The target, a PemK/MazF family toxin of a type II toxin-antitoxin system from Acetobacteraceae: MRRGDIVLIADRGGGDYAGKPRPAVIVQSELFPETNSITLCLLTTHMSGAPLLRVAVEPGERSGLRNTSHIQIEKLTTIRRDRVAATIGRISTEESLALNRSLAVFLGFG

The starting design, a 73-residue minibinder: SDEEEDAEAALNIFKVAAETIIQAAPSEKQFEKFKKRLAKRMRAHGFSEETVTEVMEVMEEGWEKRQAALRAQ

Predicted starting complex, target first:
């Protein structure tokens, strides 16, 4: 798994039919040793509220997504690596540049 | 423990920031500025000097690799 990979996260939720895997983009750096955890941002098909905190990802063969989705920059999340059920694709170079710009702003370096 | 998980999660966020600075800094001057700021934030969060130094060293290596790759284009 590498930064920019689009993955499906197994939902171990405690309740309803929340068993559908959720897509996410790996944002964890490759420069550091791997651990039992991984840091990612969830993808959503909803565009609400804060377009500067959303990075569009095109559907298709590269991404493995069926619909235009958005990386939720403010929802950086660390999960156990074993919750990653599958890798389905990658973001494009252009989408990676947009991701880096949005993360820089959100983290206070842009 | 809960304390270990919280520290690991925080360190992971700082590692994402480190990568973001390497990829997004527009010049060596800005890279050095942001690297110093990140080190300050890590210390304020309670990380040891050993951990801060390790992250700074990885950042320096990553920056140099990126600059070398850009020069080769």
């Amino acid at each position: 798994m590498r930064r920019g990979d689009i993955v499906l996260i197994a939902d171990r939720g405690g309740g309803d039919y929340a068993g559908k895997p959720r897509p996410a983009v790996i944002v964890q750096s490759e420069l550091f040793p791997e651990t039992n955890s991984i840091t990612l941002c969830l993808l959503t098909t909803h565009m609400s509220g804060a377009p500067l905190l959303r990075v569009a990802v095109e559907p298709g063969e590269r991404s493995g997504l069926r619909n235009t989705s958005h990386i939720q920059i403010e929802k950086l999340t660390t999960i156990r690596r074993d919750r990653v059920a599958a890798t389905i694709g990658r973001i494009s170079t252009e989408e990676s540049l947009a991701l880096n710009r949005s993360l820089a702003v959100f983290l206070g370096f842009g | 423990s809960d304390e270990e998980e919280d520290a690991e999660a925080a360190l992971n966020i700082f590692k994402v920031a480190a990568e973001t600075i390497i990829q997004a800094a527009p010049s060596e001057k800005q890279f050095e500025k942001f690297k110093k700021r990140l080190a300050k934030r890590m210390r304020a969060h309670g990380f040891s000097e050993e951990t801060v130094t390790e992250v700074m060293e990885v950042m320096e290596e990553g920056w140099e690799k990126r600059q070398a790759a850009l020069r080769a284009q």

The site combined a loop carrying target S29, L31 and F32, strands bearing S37 and T39, and a C-terminal helix with L103, A104 and L107, followed by G108 and F109. The binder's first helix ran across these features. Its second helix met the target around F109, and its third lay against L31 and F32.

All structures and binding outcomes described here were computed, and none was measured. Each round mutated the current lead, initially the starting design, and was compared with it.

## Round 1: V58T

V58T, in the binder's third helix, was predicted to impair binding. Threonine rested against target L31 and F32 as valine had, but brought a hydroxyl to this nonpolar patch. Elsewhere, binder L38 lost contact with target F109. Either difference might have mattered, and the mutation was dropped.

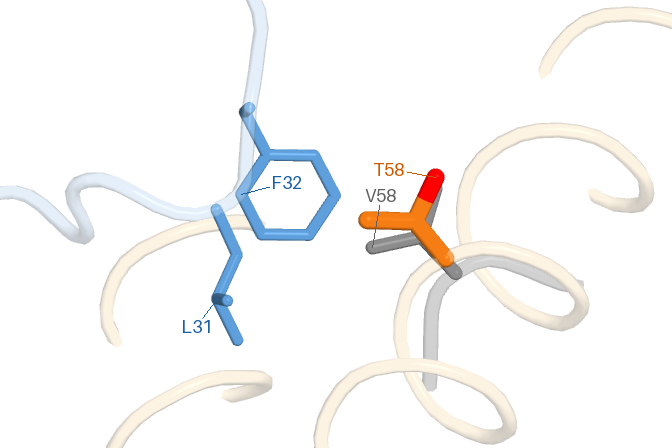
V58T beside target L31 and F32, with the old side chain gray, the new one orange and the target's residues blue. The close-ups each come from a single predicted structure, whose polar contacts are dashed; the text goes by what most predictions agree on, which may be fewer bonds.

## Round 2: T20W

With T20W in the first helix, the modelled interaction got weaker. Threonine had sat against target L103 and A104. Tryptophan gave up L103, touched N100, A104 and F109, and hydrogen-bonded to the N100 backbone, while binder E19 gained a salt bridge to target R3. Despite these additions, the large ring probably fitted less well than a compact side chain.

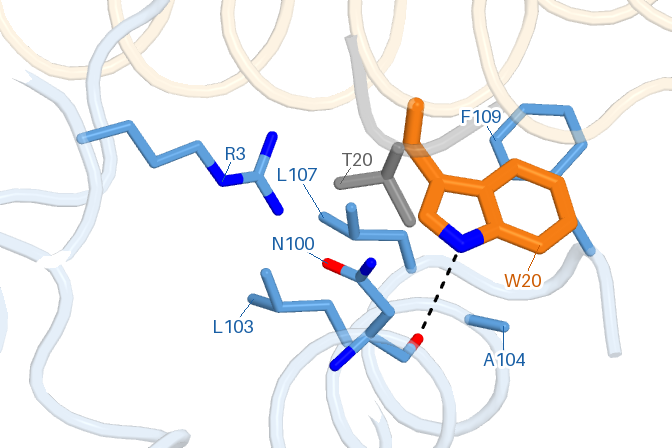
T20W with target R3, N100, L103, A104, L107 and F109.

## Round 3: N12T

N12T weakened the predicted binding. Asparagine, in the first helix, had hydrogen-bonded to target S37, which the shorter threonine may have been unable to reach. The mutant could not be placed reliably on the target, so its contacts offered no test of that idea.

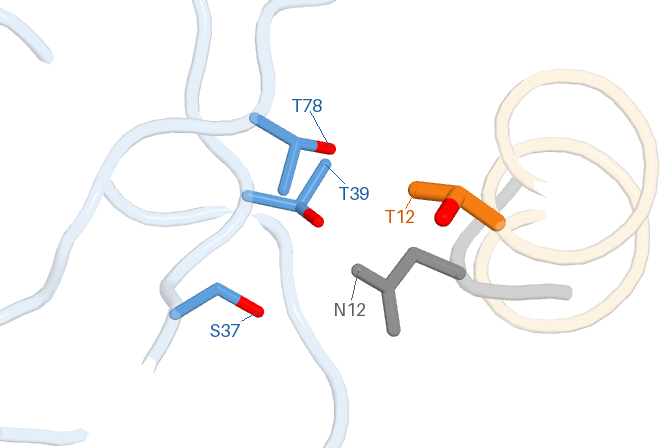
N12T near target S37, T39 and T78.

## Round 4: R37N

Replacing binder R37 with asparagine, R37N, was also predicted to impair binding. From the second helix, arginine had lain against target F109 and hydrogen-bonded to the G108 backbone. Asparagine lacks that reach and charge, a plausible cause, although the mutant's position on the target was too uncertain to interpret.

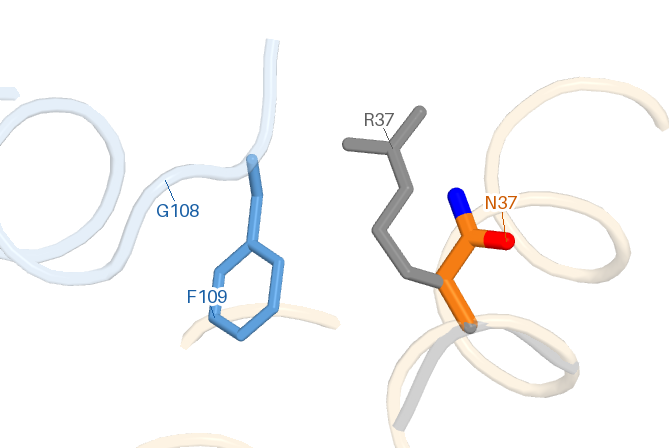
R37N beside target G108 and F109.

## Round 5: T20V

T20V made the modelled interaction stronger. Valine kept threonine's contacts with target L103 and A104 while exchanging a hydroxyl for a methyl group. The gain most likely came from presenting a wholly nonpolar side chain of the same shape to a nonpolar surface. This design became the current lead.

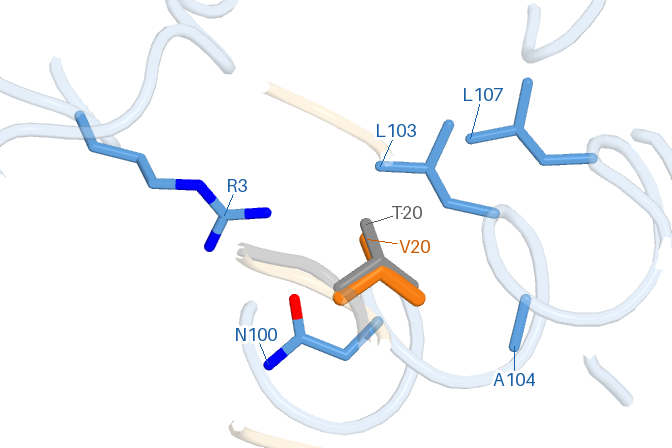
T20V among target R3, N100, L103, A104 and L107.

## Round 6: V20S

V20S was predicted to impair binding severely. Serine abandoned target L103 and A104 and hydrogen-bonded to R3 instead. New contacts from binder E19 to target L31, and from binder Q23 and A24 to target N100, did not compensate. Together, the variants suggested that position 20 needed to cover the nonpolar patch without crowding it, and valine stayed.

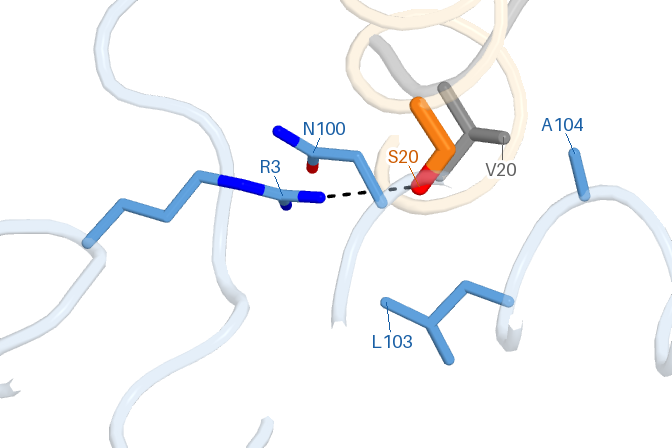
V20S with target R3, N100, L103 and A104.

## Round 7: E8I/K15I

The modelled interaction became much weaker with E8I/K15I. Both positions lay in the first helix, where glutamate had hydrogen-bonded to target S37 and lysine had rested on target F32. Isoleucine is branched near the backbone and has no polar tip, so it may have suited one or both places poorly. No dependable bound arrangement emerged, and the mutations' effects could not be separated.

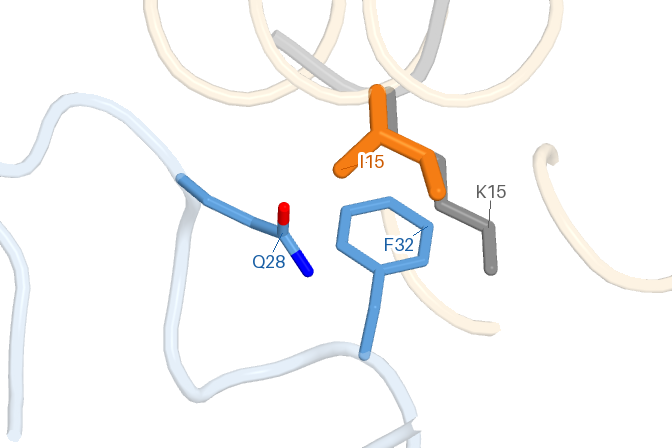
K15I, from the E8I/K15I pair, near target Q28 and F32.

## Round 8: E8N

E8N left predicted binding essentially unchanged. The glutamate's hydrogen bond to target S37 disappeared, and the shorter asparagine found no lasting partner. That bond, near the start of the first helix, therefore appeared to contribute little. The current lead retained E8.

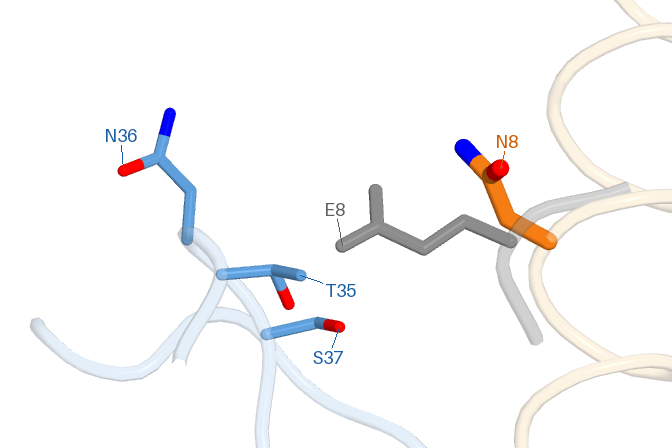
E8N near target T35, N36 and S37.

## Round 9: A9S

A9S made no appreciable difference to the modelled interaction. Alanine in the first helix had only grazed target T78, whereas serine settled against it. Either small side chain seemed acceptable here, and the mutation was not carried forward.

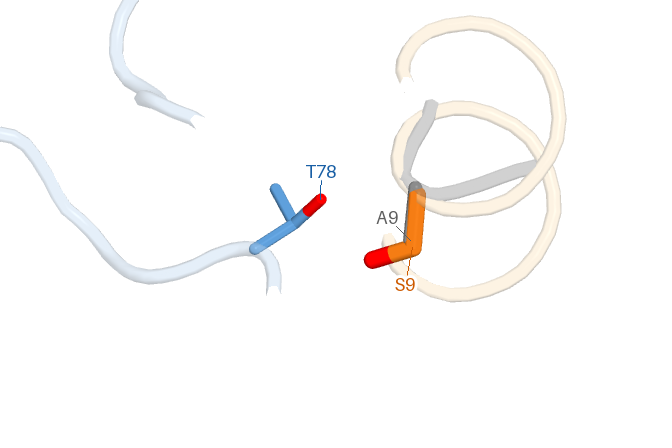
A9S beside target T78.

## Round 10: I13A

A large loss of predicted binding followed I13A. Isoleucine had extended from the first helix to target L76, which alanine hardly reached. Binder R41 also lost its packing against target F109. Removing the nonpolar bulk probably left a gap and loosened the fit beyond the mutated position, so I13 was kept.

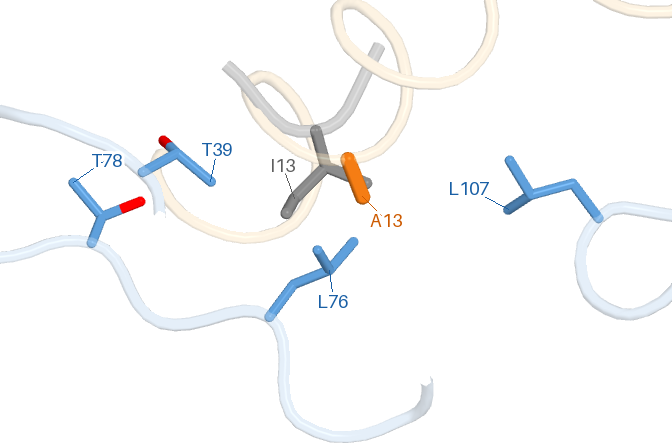
I13A among target T39, L76, T78 and L107.

## Round 11: E8A/V58A

E8A/V58A greatly weakened the modelled interaction. Binder A8 had no persistent contact in place of the bond to target S37, and A58 kept target F32 but lost L31. Binder N12 also lost its bond to target S37, and binder I13 its contact with target L76. The tolerance of E8N made the smaller side chain at 58 a reasonable suspect, but neither alanine was tested alone.

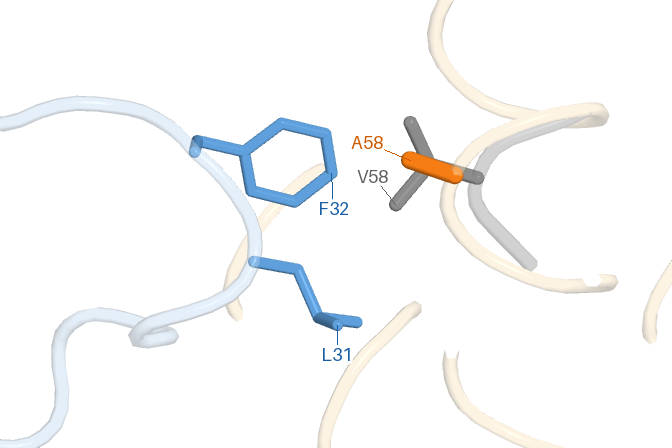
V58A, from the E8A/V58A pair, beside target L31 and F32.

## Round 12: K15Q

K15Q was predicted to improve binding. Glutamine lay against target F32 just as lysine had, so the contacts did not explain the gain. Possibly a neutral amide was easier to accommodate beside the aromatic ring than a positive charge. The mutation joined T20V in the current lead.

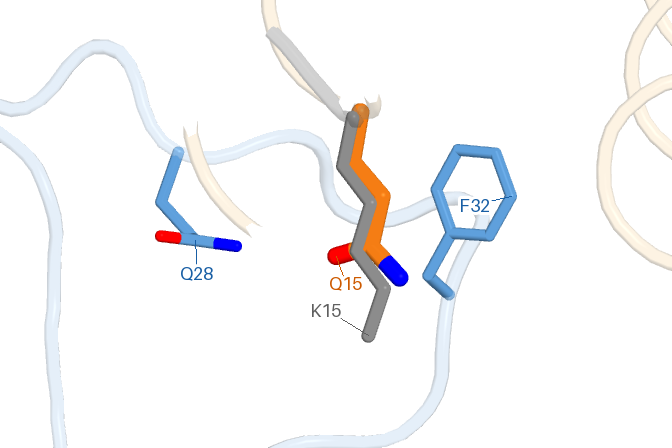
K15Q with target Q28 and F32.

## Round 13: R41N/V58S

R41N/V58S sharply reduced predicted binding. Arginine in the second helix had hydrogen-bonded to the backbone of target L107 and leaned on F109, while valine had covered target L31 and F32. Short polar replacements may have undermined both regions at once. The mutant had no reliable placement, and the loss could not be assigned to either mutation.

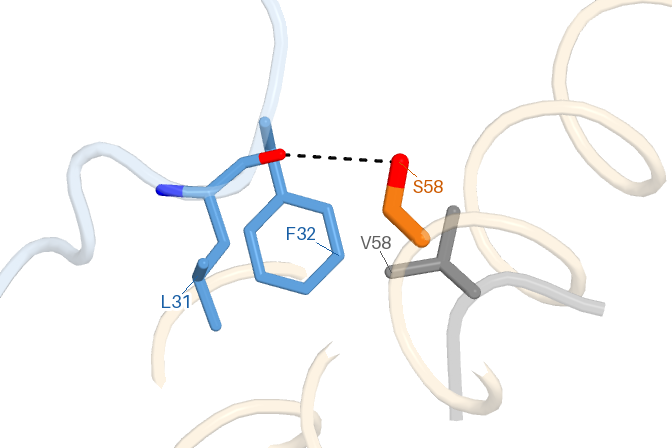
V58S, from the R41N/V58S pair, near target L31 and F32.

## Round 14: I21T/R41K

With I21T/R41K, the modelled interaction was far weaker. Isoleucine in the first helix had touched target F109, but threonine made no sustained contact. Lysine preserved arginine's hydrogen bond to the target L107 backbone, yet no longer lay against F109, and binder R37 lost that ring too. The shared loss of packing around F109 seemed the likeliest cause, though each mutation's part remained unknown.

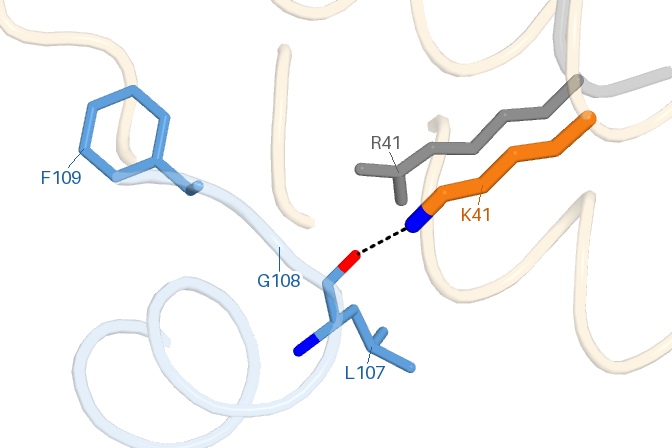
R41K, from the I21T/R41K pair, with target L107, G108 and F109.

## Round 15: N12T

N12T, now made on the lead carrying K15Q/T20V, was again predicted to impair binding. Threonine touched target Q28 but did not replace the hydrogen bond to S37, and binder E8 lost a bond it had been making to target T35. This supported the inference that asparagine's longer, polar side chain suited the strand better.

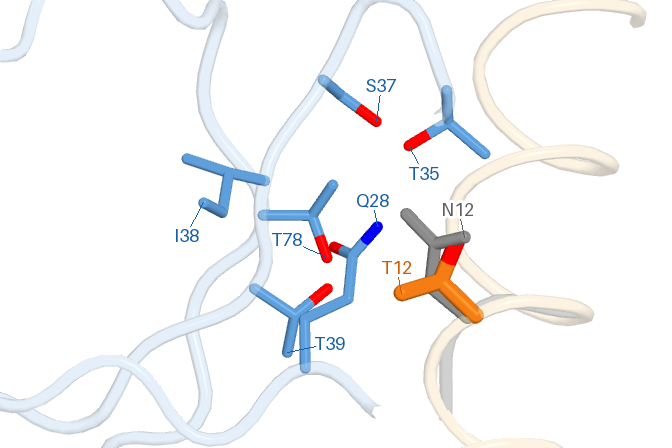
N12T among target Q28, T35, S37, I38, T39 and T78.

## Round 16: A24L/F34N

A24L/F34N strengthened the modelled interaction. Alanine in the first helix had only brushed target N100 and A104, whereas leucine packed against N100 and R101. In the second helix, asparagine maintained phenylalanine's contact with target F109. Binder N12 gained hydrogen bonds to target Q28 and T39, and binder V20 reached target N100, although binder V16 lost target T39.

Leucine's fuller coverage of the target helix was a plausible source of the gain, but neither mutation was isolated. Both entered the current lead.

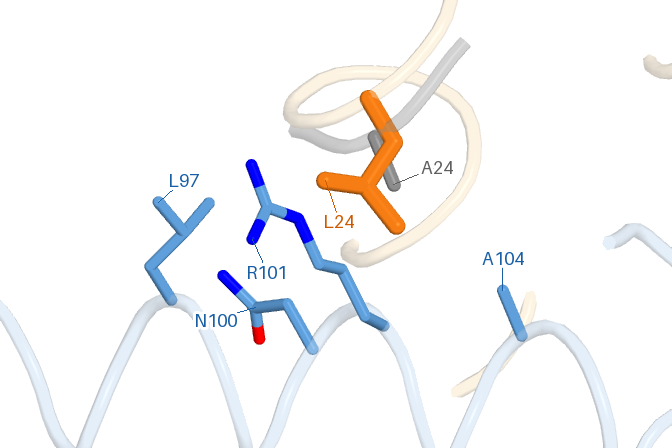
A24L, from the A24L/F34N pair, with target L97, N100, R101 and A104.

## Round 17: V58T

On this lead, V58T left predicted binding about the same. Threonine again preserved valine's contacts with target L31 and F32. Unlike in round 1, binder L38 did not lose a contact with target F109, suggesting that the earlier penalty depended on the surrounding design more than on the hydroxyl itself. Valine was retained.

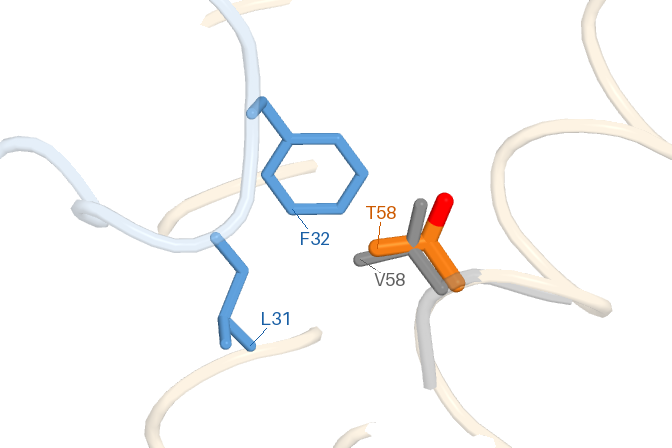
V58T against target L31 and F32.

## Round 18: V55W

V55W, in the third helix, made the modelled interaction weaker. Tryptophan touched target F32, as valine had, and reached no new partner. Binder E8 exchanged its hydrogen bond to target T35 for simple packing, and binder N34 gained a bond to the target F109 backbone. These shifts hinted that the bulky ring disturbed the fit, and the mutation was discarded.

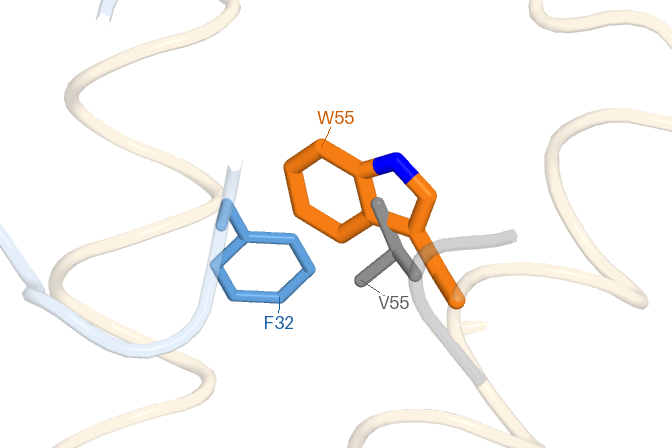
V55W beside target F32.

## Round 19: Q23R

Q23R had little net effect on predicted binding. Glutamine in the first helix had scarcely touched target N100, and arginine placed a positive charge near target R3, also positive. Binder V16 regained target T39, while binder N12 lost its bonds to target Q28 and T39. The changes may have been minor or may have offset one another, and Q23 stayed.

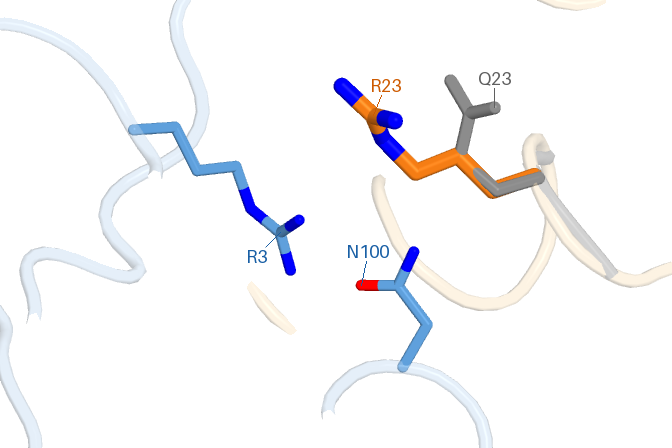
Q23R near target R3 and N100.

## The final design

The best design came from round 16 and carried K15Q/T20V/A24L/F34N. Its interface was modelled with confidence, and its predicted binding was much stronger than that of the starting design.

Its sequence: SDEEEDAEAALNIFQVAAEVIIQLAPSEKQFEKNKKRLAKRMRAHGFSEETVTEVMEVMEEGWEKRQAALRAQ

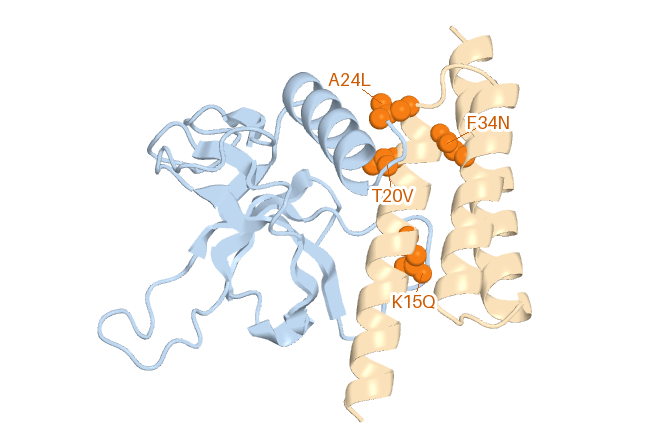
The whole final complex, with the target pale blue, the binder pale orange and the side chains that differ from the start shown as orange spheres.

## What the target wants from a binder

The predictions favored well-fitted nonpolar side chains along the first helix. Binder position 20 did best with compact valine against target L103 and A104, while serine, threonine and tryptophan fared worse. Position 13 needed more bulk than alanine, with isoleucine the preferred residue. Leucine at 24 extended the interface to target N100 and R101, although its benefit was seen only together with F34N.

Polar residues were favored in particular places. Asparagine at binder position 12, hydrogen-bonded to target Q28, S37 and T39 in the final model, was preferred to threonine. Glutamine at 15 was preferred to lysine, and in that model it lay on target F32 and bonded to Q28. Positions 8, 9 and 23 each tolerated a single substitution.

Target F109 was enclosed by binder A17, I21, N34, R37, L38 and R41, with R41 also bonding to the target backbone at L107 and G108. The predictions favored keeping both arginines and I21, though R41 and I21 were changed only in double mutants. Against the loop bearing target L31 and F32, they favored valine at binder positions 55 and 58, with threonine tolerated at 58 only in the later design.

The changes to avoid, on this computed evidence, were tryptophan at 20 or 55, smaller side chains that uncovered nonpolar target surface, and losses of packing around F109. Extra hydrogen bonds did not make up for a poorer fit.